# Fitting a minibinder to a NUDIX protein

The target was a NUDIX domain-containing protein from an Armatimonadota bacterium, possibly one domain of a longer chain. Its binding site spanned strands and loops, mixing aromatic side chains with charged ones.

Target sequence: MALDLSMRRTNAMKVRVAGIVIKDDRLLLVKHRRRGLSYWAFPGGAVQEFERLPDALTRELREETGLDVEPGRLVYIVETFDSRGQGTHTLNLFYLADVVGEVATAVQNGGGGEHLDVPEFVPLDGLADIELYPEIAEVIKRSTKTGFPIEAQYLGNLWSSDKE

The starting binder had 84 residues, forming three helices and a tail.

Starting sequence: MTERERRKERWPDLAPTLRQFREEFIAAGLWSEEHEEVFRRLMDALAKGDPAGLGYMIQLLELLDEAEEAAAFGPNGPRRRRRR

Predicted structure:
């Protein structure tokens, strides 16, 4: 009898795509509110079995933000995991993406009334004032000035402890 | 280092909320050794302005959600009634 409970897959790596969408010096982010706490993340989500990475990106961004996007190139590869081997090990694949068509009014109005997970275009020079996960804001800001990499860059584990 | 200092200034209000989660889940019998370990690391990271604090916060939130779900369908848990 194999009672292999899928809930014991602490070693299973999750593959996540995330979109870098910049318009008018603003970065598209999603504000998460859970149990009264807030943090920001890039729009995106888990890649499904047998799903191509750009298709996952388009699907997830439509689901989370209502926007249709055209995926561009993969620019960053980021791992997030606790080196103690607890929790989820995620491989984060960051794609450039461009909005196709008109931006939804709710997203453009962004802001003030965020009650749950709400998409918003956040000014690039305001990124230092938010809790953004993973901590990639400085790389993004620099790349907007000097160009995003032509070949994707592996940035390592950005769980961000300097522990071994 | 400077960013670490900014986090220490922004994060002081989180501790009471996190302690309240701990007290509530302990009282409900839903607080495990794993919760306690993540909580300790989270509180230490917040005090130091360590960027791992955000990761630990997300991890703790996931553990809290899992505990509530298990209580709704687990062997010891009465059904949670409500929601809205």
């Amino acid at each position: 009898m194999a009672l292999d409970l899928s809930m014991r897959r602490t070693n299973a790596m999750k593959v996540r795509v995330a979109g870098i969408v910049i318009k008018d010096d603003r970065l598209l982010l999603v504000k998460h509110r859970r149990r009264g706490l807030s943090y920001w993340a890039f729009p995106g989500g888990a890649v499904q079995e047998f799903e191509r990475l750009p298709d996952a990106l388009t699907r997830e961004l439509r689901e989370e933000t209502g926007l249709d996007v055209e995926p561009g190139r993969l620019v960053y590869i980021v791992e997030t995991f606790d080196s103690r081997g607890q929790g989820t090990h995620t491989l984060n694949l960051f794609y450039l993406a461009d909005v196709v068509g008109e931006v939804a009014t709710a997203v453009q109005n962004g802001g003030g009334g965020e009650h749950l997970d709400v998409p918003e275009f956040v000014p690039l020079d305001g990124l230092a004032d938010i809790e953004l996960y993973p901590e990639i804001a400085e790389v993004i800001k620099r790349s907007t000035k000097t160009g995003f990499p032509i070949e994707a860059q592996y940035l390592g584990n950005l769980w961000s402890s300097d522990k071994e | 280092m400077t960013e670490r200092e900014r986090r220490k200034e922004r994060w002081p209000d989180l501790a009471p909320t996190l302690r309240q989660f701990r007290e509530e889940f302990i009282a409900a019998g839903l607080w495990s050794e794993e919760h306690e370990e993540v909580f300790r690391r989270l509180m230490d990271a917040l005090a130091k302005g360590d960027p791992a604090g955000l990761g630990y916060m997300i991890q703790l939130l996931e553990l809290l959600d899992e505990a509530e779900e298990a209580a709704a369908f687990g062997p010891n848990g009465p059904r949670r009634r409500r929601r809205r």

All structures and outcomes here were computed predictions, untested by experiment. Each mutant was made from, and compared with, the best design so far, called the template. Replaced residues always belonged to the binder.

## Helix 3 and the flanking contacts

Owing to Gln59 to Leu, in helix 3, the predicted complex strengthened. Glutamine had rested on the target's Trp159, whereas leucine lay against its Gln86 and Gly87. In helix 2, the binder's Val38 also reached target Gln86, and its Glu34 paired with target Arg9. A nonpolar side chain may have settled more easily against this loop. The mutant became the template.

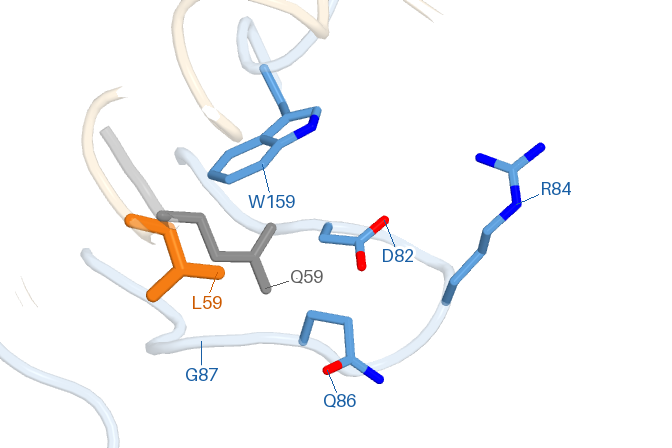
Gln59 to Leu near target Gln86, Gly87 and Trp159, with the old side chain gray, the new one orange and target residues blue. These views use one predicted model apiece and draw its polar contacts as dashes; the discussion ignores those that don't recur across predictions.

With Arg10 to Lys in helix 1 and Leu64 to Asp in helix 3 applied, predicted binding was greatly reduced. Lysine preserved the salt bridge to target Glu131, but aspartate gave up leucine's contact with target Arg35. The binder's Leu61 and Asp65 also lost that arginine, although its Glu24 picked it up. Arginine's hydrocarbon stem may have needed a nonpolar neighbour, but neither replacement was tested alone.

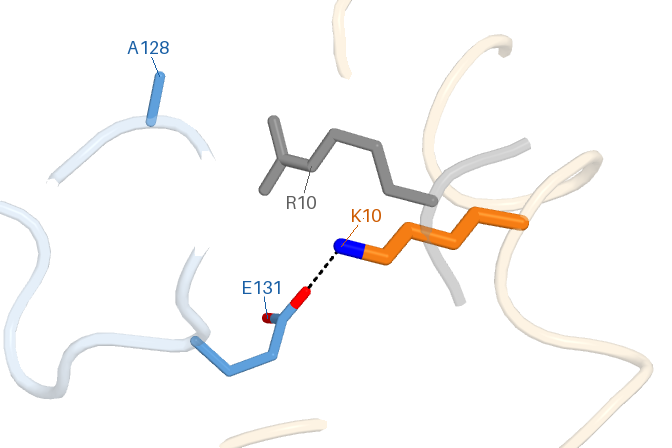
Arg10 to Lys beside target Ala128 and Glu131.

There was reason to expect that Pro51 to Ala with Ile58 to Pro, both in helix 3, made binding far weaker. Pro51 had sat against target Ser160, and Ile58 against target Tyr39 and Tyr133. The mutant could not be placed reliably on the target. Proline lacks the backbone NH that a helix needs, so position 58 was the likelier culprit.

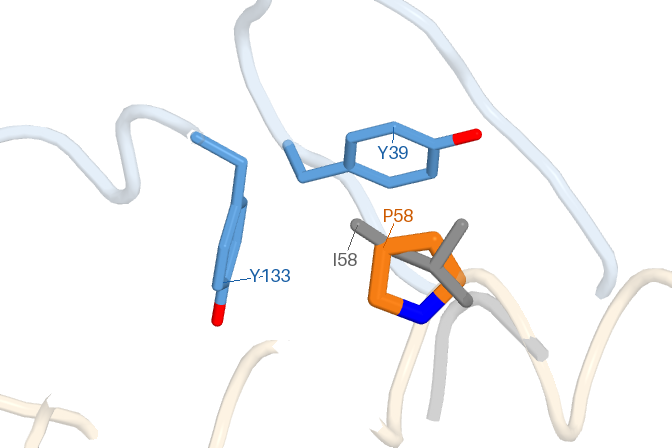
Ile58 to Pro with target Tyr39 and Tyr133.

Owing to Leu14 to Lys, in helix 1, the modelled complex weakened sharply. Leucine had only grazed target Leu37, and lysine made fuller contact, but the binder shifted and its Glu34 parted from target Arg9. The local contacts did not explain so large a setback.

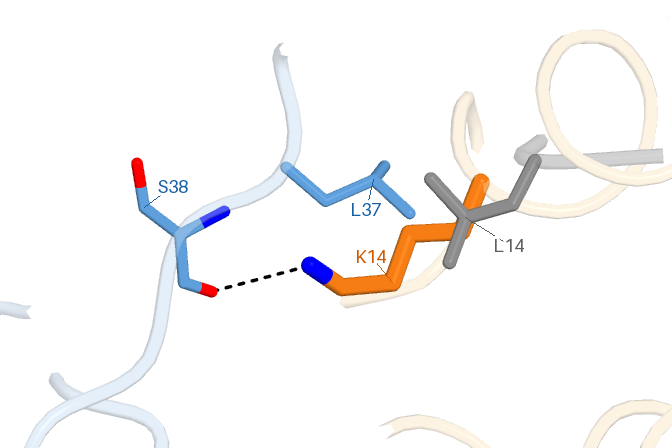
Leu14 to Lys near target Leu37 and Ser38.

With Asp65 to Val in helix 3 and Arg84 to Asp at the tail's end applied, computed binding fell a long way. Valine could not keep aspartate's salt bridge to target Arg35 and merely brushed target His115. The tail arginine had formed a backbone hydrogen bond with target Lys14 and a salt bridge with target Glu64, while its successor found no lasting partner. The binder moved, loosening helix 3 from target Tyr39, Leu37 and Arg35. Either lost charge pair could have contributed.

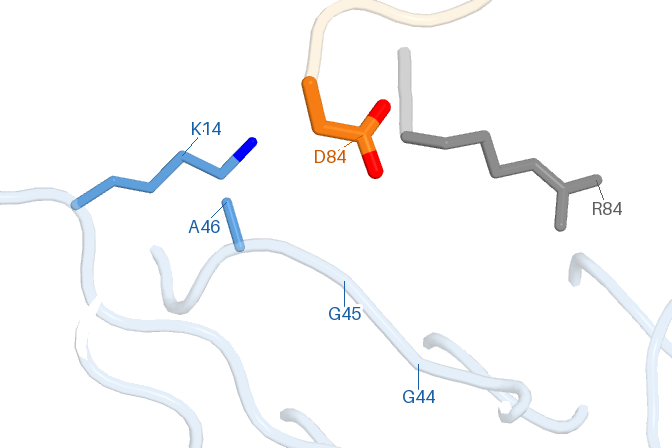
Binder Arg84 to Asp near target Lys14, Gly44, Gly45 and Ala46, with the old binder laid onto the new pose.

## Helix 1 and the surrounding surface

There was reason to expect that Trp11 to Phe with Phe21 to Asn, both in helix 1, made binding stronger. Position 11 let go of target Glu131. Asparagine traded phenylalanine's packing on target Arg35 and Leu37 for a hydrogen bond to the Arg35 backbone. The binder's Thr17, Leu18 and Phe25 gained contacts with target Gly36, Leu37 and Arg35, respectively, suggesting that smaller side chains let the helix nestle against this stretch. Both replacements entered the template.

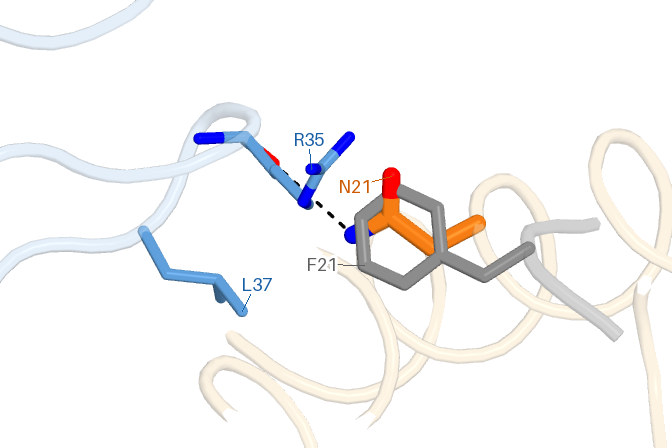
Phe21 to Asn beside target Arg35 and Leu37.

Owing to Phe25 to Trp in helix 1 and Gly55 to Phe in helix 3, the predicted complex became much weaker. Tryptophan lay on target Arg35 as phenylalanine had. Gly55 had hardly met target Tyr133 and Trp159, but the new ring pressed on both, plus Leu158 and Ser160, and the binder shifted. The added bulk may have wedged the surfaces apart.

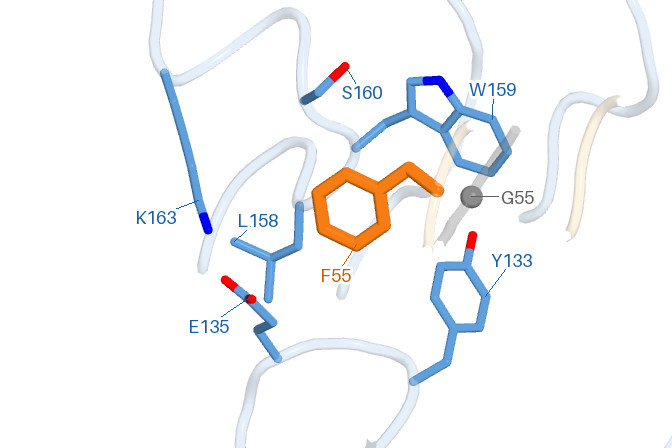
Gly55 to Phe among target Tyr133, Leu158, Trp159 and Ser160.

With Asn21 to Ser applied in helix 1, predicted binding was reduced. The hydrogen bond to the backbone of target Arg35 gave way to a glancing contact, and binder Ala52 lost its packing against target Trp159. Serine can also form hydrogen bonds, but was probably too short here.

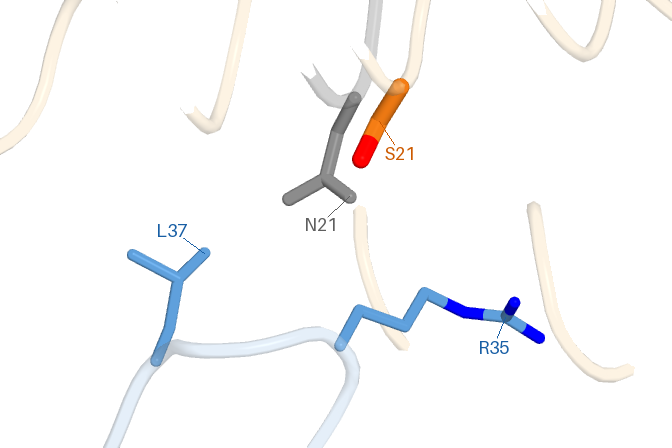
Asn21 to Ser beside target Arg35 and Leu37.

There was reason to expect that Leu14 to Lys in helix 1, now joined by Glu62 to Asp in helix 3, made binding stronger. Lysine again improved on leucine's faint contact with target Leu37, and this time also formed a salt bridge with target Glu131. Glu62 had lacked a stable partner, but the shorter aspartate paired with target Arg34, which also gained a backbone hydrogen bond with binder Leu61. Both replacements were kept. Lysine's changed fortunes could have reflected Asp62, the intervening replacements in helix 1, or both.

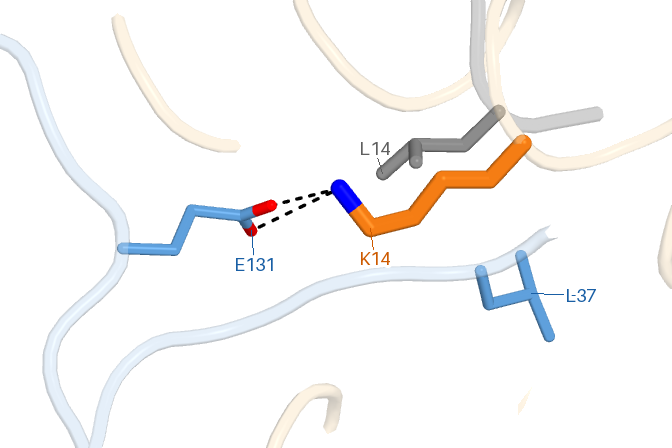
Leu14 to Lys with target Leu37 and Glu131.

## The tail and the rim

After Gly74 to Asp, in the tail, the modelled complex stayed about as strong as before. Neither residue held on to the target, so the added charge apparently had nothing to act on. The template was retained.

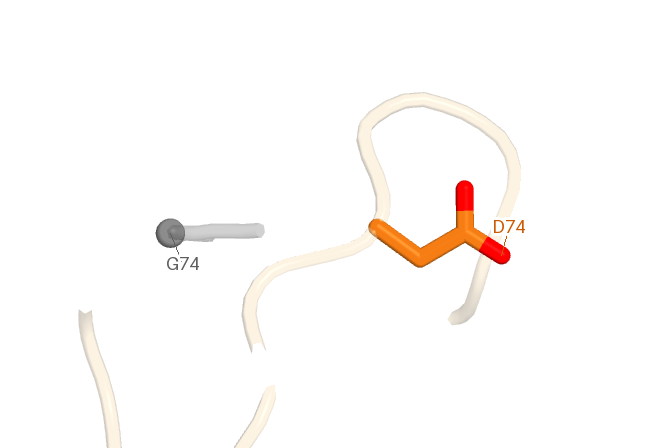
Gly74 to Asp, with the old binder laid onto the new pose and no target residue close enough to draw.

With Phe25 to Ile in helix 1 and Arg83 to Tyr in the tail applied, computed binding was reduced. Isoleucine lost the ring's contact with target Arg35. Position 83 went from skimming target Asp117 to skimming target Arg8, and the binder took a different pose. A flat ring stacks well on arginine, making its removal a plausible cause.

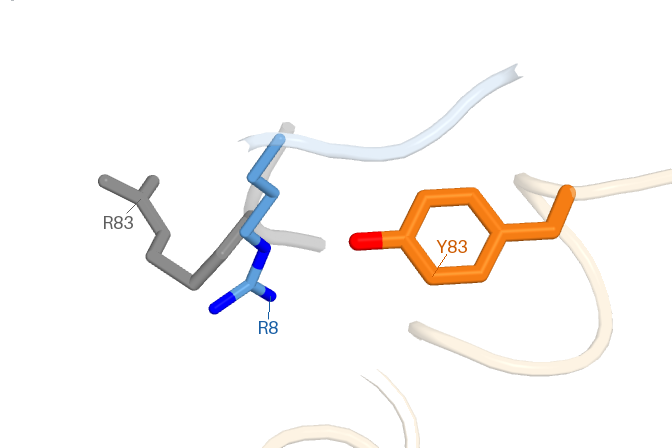
Arg83 to Tyr near target Arg8, with the old binder laid onto the new pose.

There was reason to expect that Asn21 to Phe in helix 1, with Ala52 to Leu in helix 3, made binding weaker. Phenylalanine again covered target Arg35 and Leu37, without asparagine's hydrogen bond. Leucine touched target Trp159 and Ser160 but lost alanine's backbone-to-backbone hydrogen bond with Trp159. Binder Phe11 gained target Asp129, Ile130 and Glu131, while Thr17 and Leu18 lost contacts with target Gly36 and Leu37. Extra packing seemed a poor trade for the hydrogen bonds.

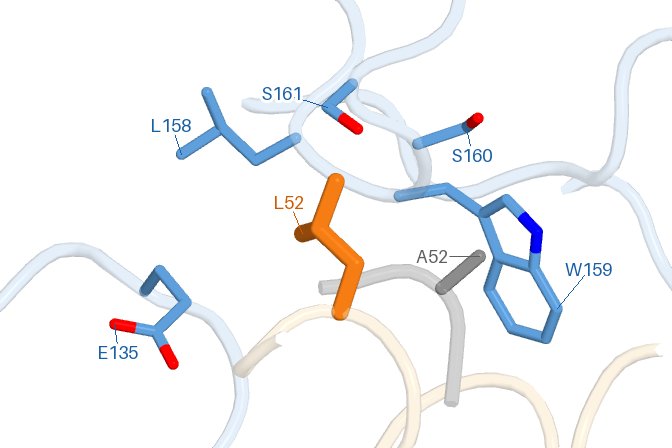
Ala52 to Leu near target Leu158, Trp159, Ser160 and Ser161.

## The aromatic patch and its neighbours

Owing to Glu37 to Ile in helix 2 and Leu59 to Lys in helix 3, the predicted complex weakened drastically. Glu37 had scarcely reached target Gln86, but Leu59 had nestled against target Gln86, Gly87 and Trp159. No dependable pose emerged for the mutant. Burying a charge in leucine's place could have been costly, though the replacements were not separated.

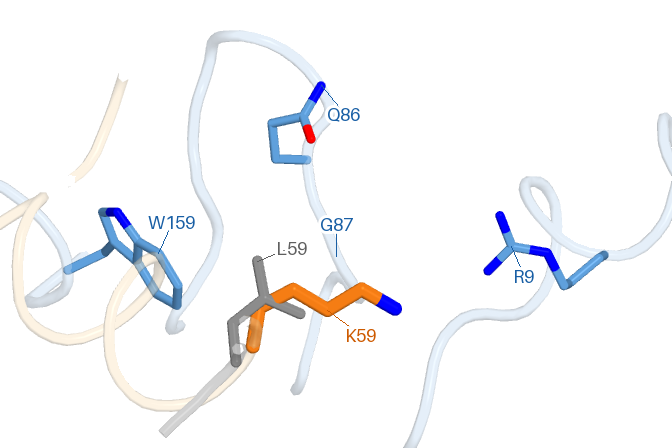
Leu59 to Lys near target Gln86, Gly87 and Trp159, with the mutant laid onto the template's pose.

With Asn21 to Trp in helix 1 and Ile58 to Tyr in helix 3 applied, modelled binding was greatly reduced. Tryptophan kept the hydrogen bond to the target's Arg35 backbone and added packing on Arg35 and Leu37. Tyrosine retained contact with target Tyr39 and Tyr133 and bonded to the backbone of target Trp40. Despite further gains elsewhere, binder Leu18 lost target Leu37 and binder Leu54 lost target Tyr39. The large rings may have crowded their neighbours out.

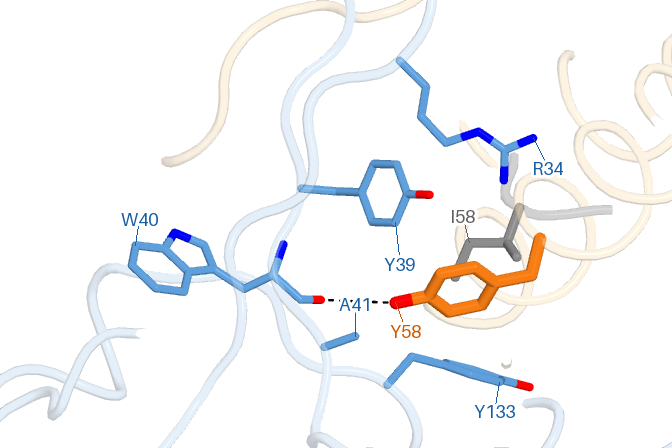
Ile58 to Tyr among target Tyr39, Trp40 and Tyr133.

There was reason to expect that Arg81 to Asn with Arg83 to Asn, both in the tail, left binding roughly unchanged. Position 81 had no persistent partner either way, and position 83 swapped a fleeting touch on target Asp117 for one on target Gly45 and Ala46. These charges seemed dispensable, and the template stood.

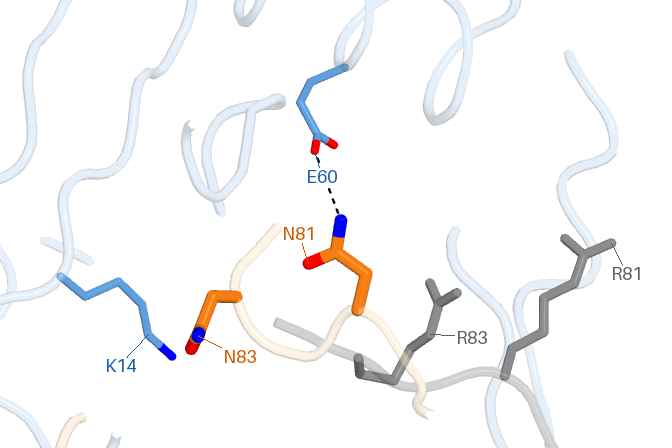
Arg81 to Asn and Arg83 to Asn with target Lys14 and Glu60, the old binder laid onto the new pose.

Owing to Ala52 to Leu and Met57 to Tyr, both in helix 3, the computed complex weakened markedly. Leu52 again touched target Trp159 and Ser160 without the backbone hydrogen bond. Tyrosine kept methionine's contacts with target Leu37 and Tyr39 and added a hydrogen bond to the target's Ser38 backbone. However, binder Lys14, Leu54 and Tyr56 lost interactions with target Leu37, Tyr39 and Asp82, respectively. Bulkier residues again appeared to disturb a snug fit.

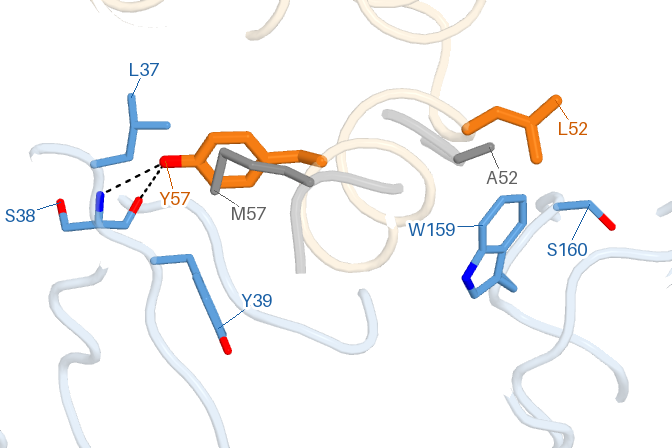
Met57 to Tyr and Ala52 to Leu with target Leu37, Ser38, Tyr39, Trp159 and Ser160.

With Glu37 to Arg in helix 2 and Gly55 to Pro in helix 3 applied, predicted binding dropped steeply. The original residues had made only light contact, Glu37 with target Gln86 and Gly55 with target Tyr133 and Trp159, yet the mutant had no trustworthy pose. Proline may have distorted the helix or, like phenylalanine, overfilled a tight space.

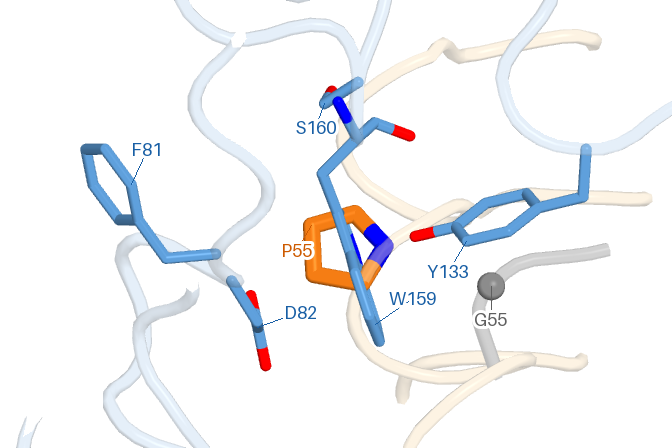
Gly55 to Pro near target Tyr133, Trp159 and Ser160, with the mutant laid onto the template's pose.

## What the target asked of a binder

The best design carried Trp11 to Phe, Leu14 to Lys, Phe21 to Asn, Gln59 to Leu and Glu62 to Asp. Its predicted binding was far better than the starting design's, and its interface was modelled with confidence.

Final sequence: MTERERRKERFPDKAPTLRQNREEFIAAGLWSEEHEEVFRRLMDALAKGDPAGLGYMILLLDLLDEAEEAAAFGPNGPRRRRRR

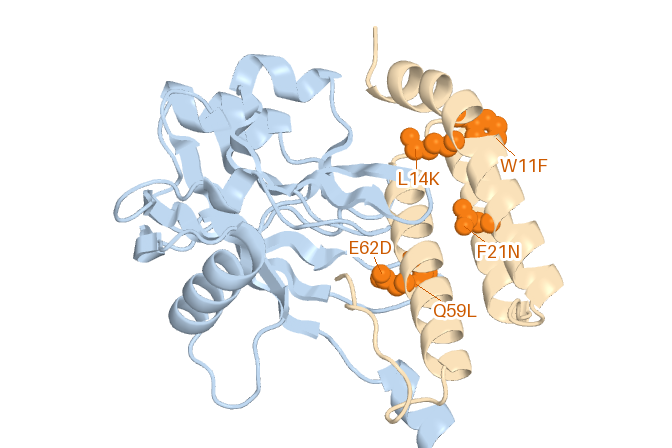
The final complex, with the target pale blue, the binder pale orange and side chains that differ from the start as orange spheres.

The predictions favored an unbroken helix 3 with aliphatic side chains. Binder Leu54, Met57 and Ile58 covered target Tyr39, Leu59 met target Gln86, Gly87 and Trp159, and small residues at 52 and 55 seemed to allow a close approach.

Around target Arg34 and Arg35, they favored both charge and packing: acids at binder positions 62, 65 and 68, nonpolar Phe25, Leu61 and Leu64, and Asn21 to reach the backbone. Binder Arg7 and Lys14 complemented target Glu135 and Glu131, although that lysine paid off only in company with other replacements.

The predictions disfavored mutants that put proline inside helix 3, extra bulk at 52, 55, 57 or 58, or charge at 59 or 64, though all of these came in pairs of replacements. Tail positions 74, 81 and 83 offered little to gain. Above all, the predictions favored side chains that fitted without displacing their neighbours.